A nanobody against a bacterial DUF4259 protein

The surface this nanobody covers is made of helices and loops, with many acidic side chains, a few aromatic and aliphatic ones, and the start of the chain. It belongs to the target, a bacterial DUF4259 domain-containing protein. All structures and binding effects described here come from evaluating computer models, and none is measured.

Target sequence: MGAWGTGNFENDEACDWLYEFGEQPTRGFLEKTLDAVYEDEYLESNIAVEVLAAIETIALIMGNSKENPPGLEDIDIDFETIKNSFDKALFDKAIKSINRILDKNDNELYELWEGDEDWENVVLDLRKRINELMNQN

Starting binder: DVQLVESGGGVVQPGGSLRLSCVASGYSISYASSGWYRQAPGKEREKVAHISLSGKTYYADSAKGRFTISRDESKNTVYLQMNSLRPEDTAAYYCRAAFQGSLPIYWGQGTLVTVSS

This is the structural model for those sequences.
Amino acid sequence: MGAWGTGNFENDEACDWLYEFGEQPTRGFLEKTLDAVYEDEYLESNIAVEVLAAIETIALIMGNSKENPPGLEDIDIDFETIKNSFDKALFDKAIKSINRILDKNDNELYELWEGDEDWENVVLDLRKRINELMNQN
Amino acid sequence: DVQLVESGGGVVQPGGSLRLSCVASGYSISYASSGWYRQAPGKEREKVAHISLSGKTYYADSAKGRFTISRDESKNTVYLQMNSLRPEDTAAYYCRAAFQGSLPIYWGQGTLVTVSS
């Protein structure tokens, strides 16, 4: 299992998560993924990576993704149905999850990427894109 | 080549103790965060304990007070001391390592722990 870049889908964990999401592509699956960010005191890197993948998927469903995840074309997702279930509460949860991932304390992924401006900028850009979605009328 | 080799598993009675070892090769454990996970038959793999790059330790609720993760950099080895073992601790135990940078997560092949009631 590996990573080949700093993008939210440039690693095996994120791509495996996307395949699992494709088997049950629901808002509930997305929320369950995001909820994992607060299950334990220590945020493990695989959890953080899956959360970032889920949030990028939210952005993709809303037409605001900067990534083209491998294998997405093989998944039969009804984007309009899922998109209609999205609301401010989901976007707010996504922002809170991103903020946890950017917090250096008790955070494996941050520690593994510490000092890498490219990774931090990818996560900050995702936060910006979700904020834009949340602020649209 | 990166390898993680677990040992120290076995059969023990409830209340007993075991020490698991994870010997790393191909890298220095000083540059990785390390953890122990377990998987009981028919269940999902779950976290047991973790030691960060800085040496801070973390435990699942089921392990707190009974298990201790540690490392010995001179032997390039991560340990899990398991005390007061219970039948529900029966599982295959896996060592996990994650490295700084754009690093893959590495897993060992597992060592079996059986706590007979």

Residues are numbered sequentially along each chain, without an antibody numbering scheme. Each variant makes a substitution in the parent sequence, the best binder up to that point.

In CDR1, binder S33 hydrogen-bonds to target E108 and rests against it. Where does the variant with S to D at position 33 land relative to the parent sequence?

Prediction: Below it, with no reliable pose. Aspartate would put a negative charge beside the glutamate, so repulsion probably replaces the hydrogen bond.

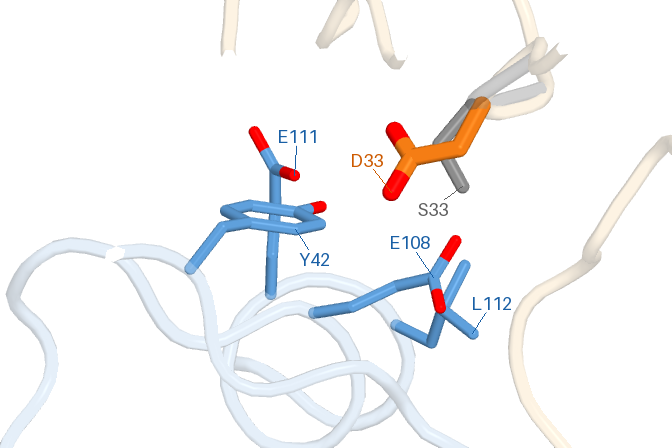
S to D at position 33, overlaid on the parent's pose near Y42, E108, E111 and L112, with the old side chain gray, the new one orange and target residues blue. In every panel, a dashed line is a polar contact in that particular model; some don't hold up in repeat predictions, and the text doesn't count them.

Binder A98, in CDR3, sits against target L112. Is there any binding penalty from A to Y at position 98?

Prediction: Yes, a penalty, and the binder's placement becomes uncertain. The site may lack room for an aromatic ring.

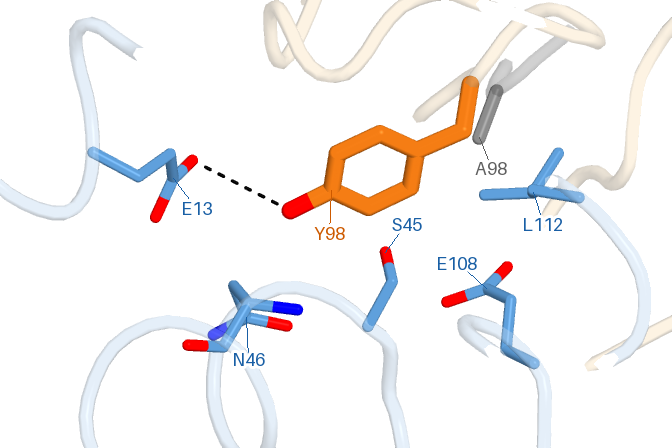
A to Y at position 98, with target E13, S45, N46, E108 and L112.

Binder R96, also in CDR3, hydrogen-bonds to target S45 and N46 and forms a salt bridge with E108. Does R to Y at position 96 weaken or strengthen the association?

Prediction: It weakens it greatly, leaving no dependable pose. Tyrosine has neither arginine's positive charge nor its flexible reach, both of which seem suited to this polar, acidic spot.

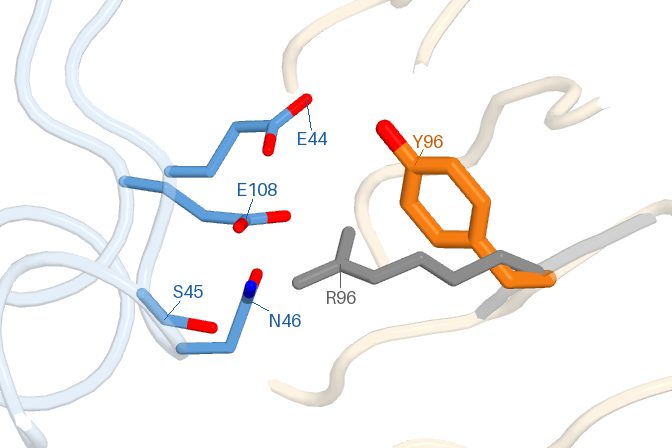
R to Y at position 96, overlaid on the parent's pose beside target E44, S45, N46 and E108.

In CDR2, binder Y58 lies against target E41, Y42 and D106 and hydrogen-bonds to D106. How does Y to L at position 58 compare with the parent sequence?

Prediction: It falls below it, and the model settles on no clear arrangement. Leucine is hydrophobic but lacks the flat ring and the hydroxyl, either of which could matter.

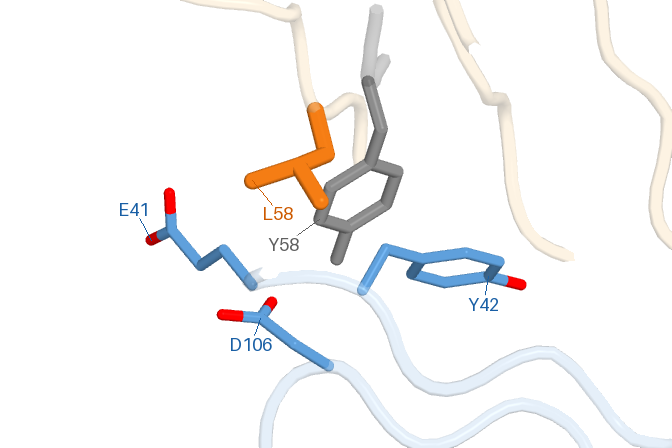
Y to L at position 58, with target E41, Y42 and D106.

Back at binder S33, the hydrogen-bond partner of target E108, does S to V at position 33 carry a binding penalty?

Prediction: It does, and the pose is uncertain. Valine adds no charge, so repulsion cannot be the only hazard here. Losing the hydroxyl or adding a branch is the likely cost.

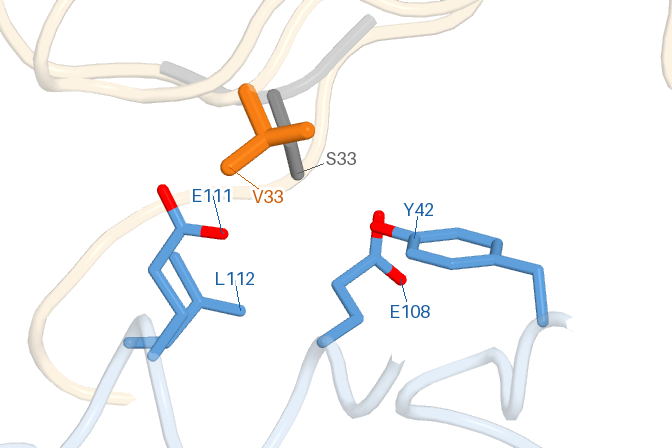
S to V at position 33, with target Y42, E108, E111 and L112.

Binder H50, in CDR2, hydrogen-bonds to target Y42 and E108 and leans on Y42. Is the association weaker or stronger with H to Y at position 50?

Prediction: Much weaker, with no trustworthy pose. The longer tyrosine probably cannot fit where the compact histidine reaches both partners.

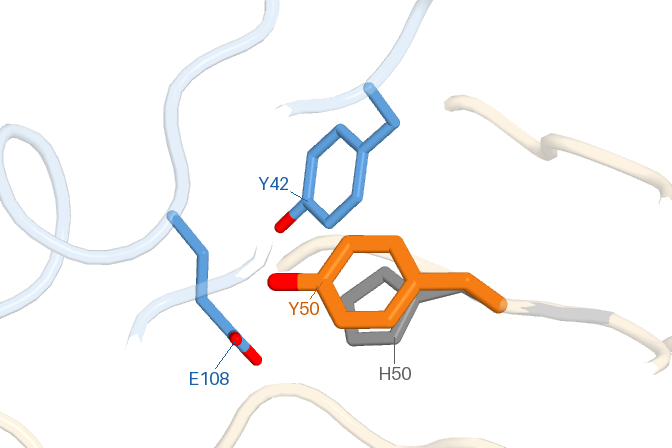
H to Y at position 50, overlaid on the parent's pose beside target Y42 and E108.

Binder Q100, in CDR3, only grazes target E111 and L112. Where does Q to R at position 100 land against the parent sequence?

Prediction: Above it, so this variant becomes the parent sequence. Arginine just brushes target L112, W113 and D116. A positive charge may suit the acidic surroundings, but such light contacts do not explain the gain.

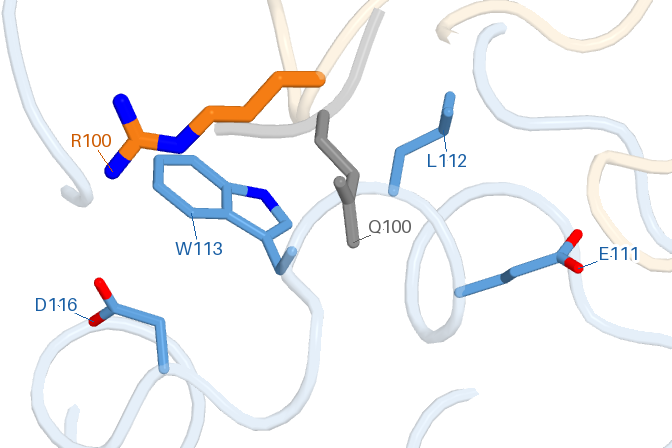
Q to R at position 100, with target E111, L112, W113 and D116.

In the new parent, binder R96 hydrogen-bonds to target N46 and pairs with E108. Any binding penalty from R to Y at position 96 in this background?

Prediction: Yes, a large one, again without a reliable pose. Arginine at position 100 evidently cannot make up for the loss, which suggests that the charge at 96 matters because of where it sits.

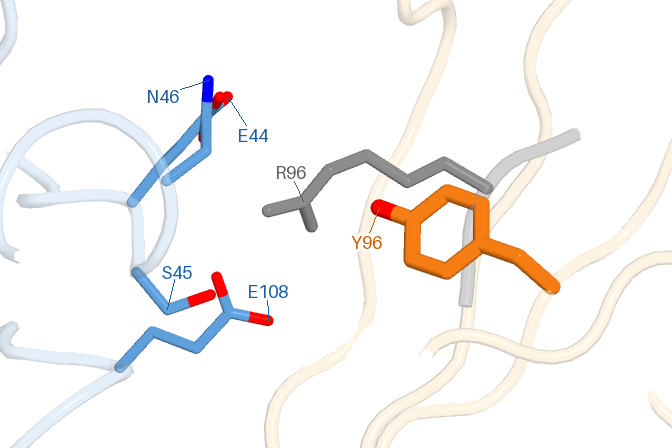
R to Y at position 96, with target E44, S45, N46 and E108.

Binder Y58 still spans target E41, Y42 and D106, with its hydrogen bond to D106. Does Y to T at position 58 loosen or tighten the association?

Prediction: It loosens it. Threonine only skims Y42 and D106, although binder L103 gains contact with target G2. A hydroxyl on so short a side chain apparently cannot reach far enough to replace tyrosine's.

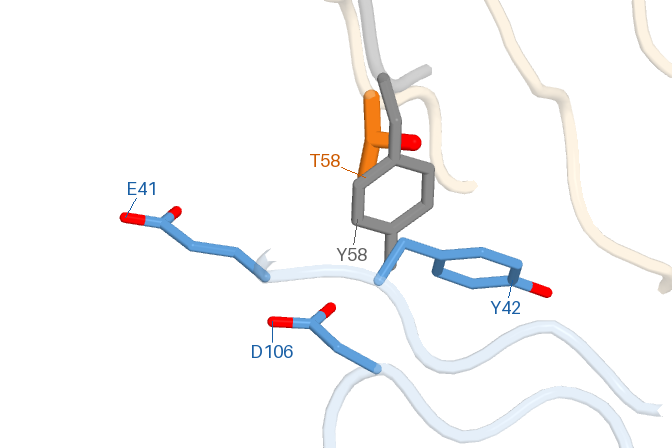
Y to T at position 58, with target E41, Y42 and D106.

Binder S54, in CDR2, makes a backbone hydrogen bond with target E111. Where does S to L at position 54 stand relative to the parent sequence?

Prediction: On par, so the parent stays. Leucine finds no lasting contact, and neighboring binder L53 loses its own backbone hydrogen bond and packing with E111. This edge of the interface appears to contribute little.

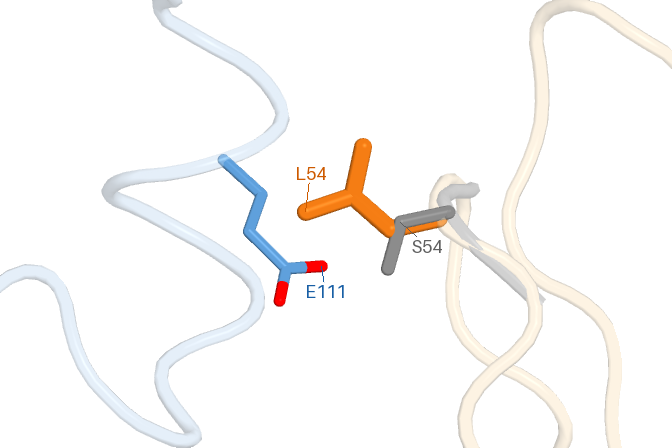
S to L at position 54, with target E111.

Binder R100 lightly touches target L112, W113 and D116. Does R to N at position 100 cost any binding?

Prediction: No cost and no bonus, and arginine is kept. Asparagine settles against L112 and W113. Since a neutral residue does about as well, positive charge seems optional here, though closer packing may offset its loss.

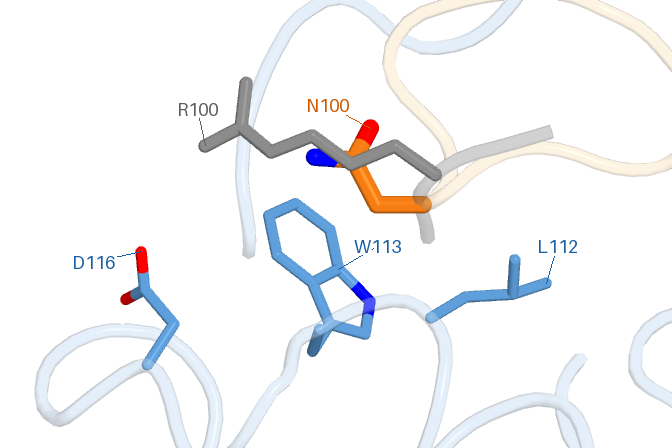
R to N at position 100, with target L112, W113 and D116.

Binder F99, in CDR3, makes only glancing contact with target L112. Does F to A at position 99 weaken or strengthen the association?

Prediction: It does neither, and the substitution is not carried forward. Alanine grazes L112 too, while binder I105 loses its packing on target N46. The ring probably does little at the interface.

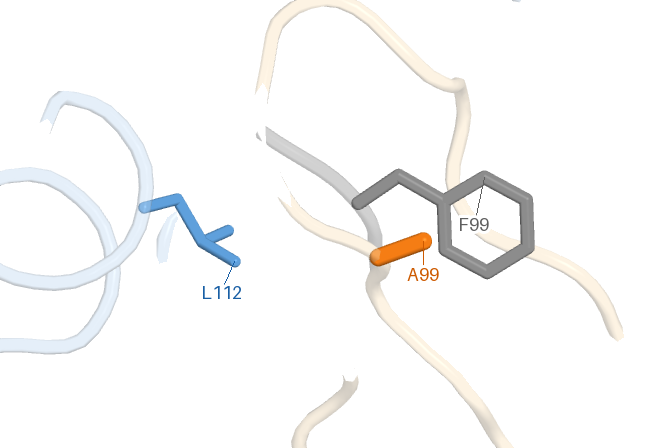
F to A at position 99, with target L112.

Binder S33 remains tucked against target E108 and hydrogen-bonded to it. Where does S to Y at position 33 land relative to the parent sequence?

Prediction: Far below it, with no clear pose. Tyrosine has a hydroxyl but carries it on a bulky ring. Taken with aspartate and valine, this suggests a tight site that suits a small hydrogen-bond donor.

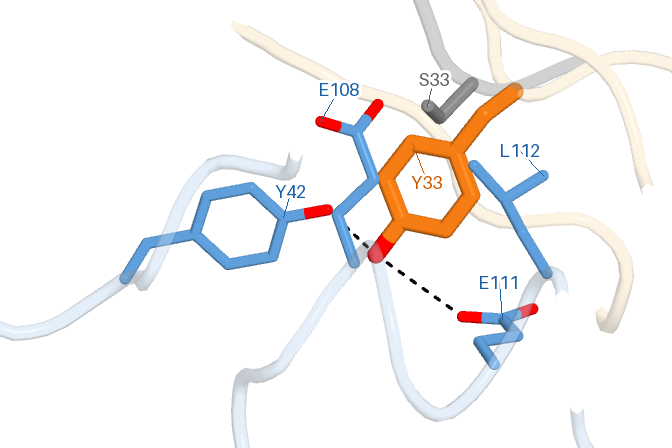
S to Y at position 33, with target Y42, E108, E111 and L112.

Binder Y58 covers target E41 and Y42 while touching and hydrogen-bonding to D106. Any binding penalty from Y to M at position 58?

Prediction: Yes, a penalty. Methionine keeps the packing on E41 and Y42 but loses D106, and a new salt bridge and packing between binder R96 and target E44 do not compensate. The leucine, threonine and methionine results together imply that both tyrosine's reach and its hydroxyl count.

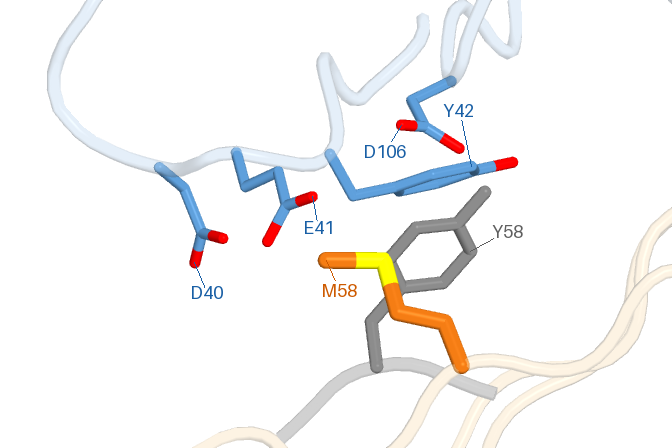
Y to M at position 58, with target D40, E41, Y42 and D106.

In the current parent, binder A98 sits at the fringe of target S45, E108 and L112. Is the association weakened or strengthened by A to V at position 98?

Prediction: Neither, so alanine stays. Valine presses against E108 and L112, binder S102 gains a backbone-to-backbone hydrogen bond with target A3, and binder L103 meets target L109 and L112. The site seems to accept modest growth, unlike the jump to tyrosine, but the added contacts bring no predicted gain.

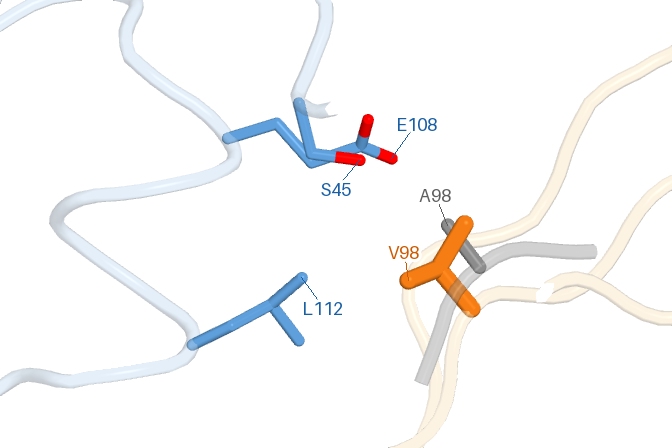
A to V at position 98, with target S45, E108 and L112.

Binder P104, in CDR3, rests on target M1 and G2. How does P to A at position 104 compare with the parent sequence?

Prediction: It lands far above it and is carried forward. Alanine itself hardly touches M1 and G2, and the gains lie elsewhere. Binder S102 forms a backbone-to-backbone hydrogen bond with target A3, binder L103 packs against A3, and framework K47 hydrogen-bonds to the backbone of target Y42. Removing proline's rigid ring may let CDR3 settle along the start of the target chain. The S102 bond alone is unlikely to explain the gain, since it also appears with valine at position 98.

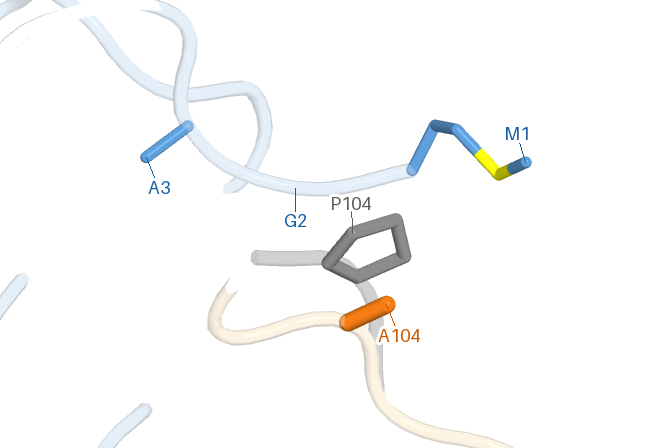
P to A at position 104, with target M1, G2 and A3.

The best design overall combines Q to R at position 100 with P to A at position 104. It is predicted to bind far better than the starting binder, with moderate confidence in the modelled interface. In that model, binder R100 lies against target L112 and E114 and forms a salt bridge with E114, while binder L103 nestles among target A3, L109, L112 and W113.

Final binder: DVQLVESGGGVVQPGGSLRLSCVASGYSISYASSGWYRQAPGKEREKVAHISLSGKTYYADSAKGRFTISRDESKNTVYLQMNSLRPEDTAAYYCRAAFRGSLAIYWGQGTLVTVSS

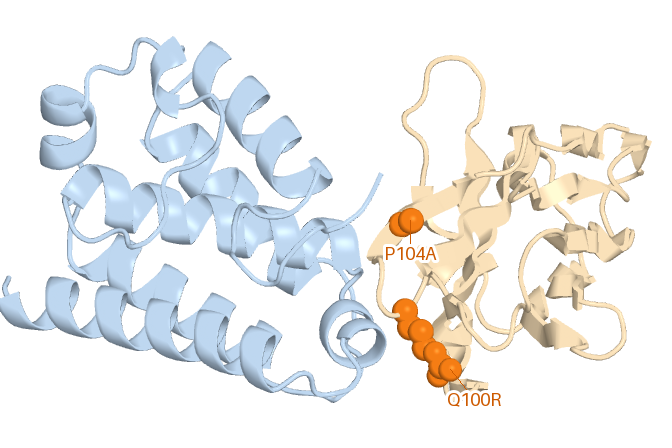
The whole final complex, with the target pale blue, the binder pale orange and the side chains that differ from the start as orange spheres.

What does this target want from a binder? The predictions favor a closely fitted polar center around target E108 and Y42: a small serine at binder position 33, a compact histidine at 50, a positively charged arginine at 96, and a tyrosine at 58 that reaches target D106. Binder Y37, K47 and K56 also engage acidic target residues in the model, but no variant tests them.

In CDR3, the predictions favor a small side chain at 98, arginine or asparagine over glutamine at 100, and alanine over proline at 104. Positions 54 and 99 tolerate the substitutions tried. The changes they disfavor are tyrosine at 33, 50, 96 or 98, an acidic or branched residue at 33, and replacing the ring at 58 with a nonaromatic side chain.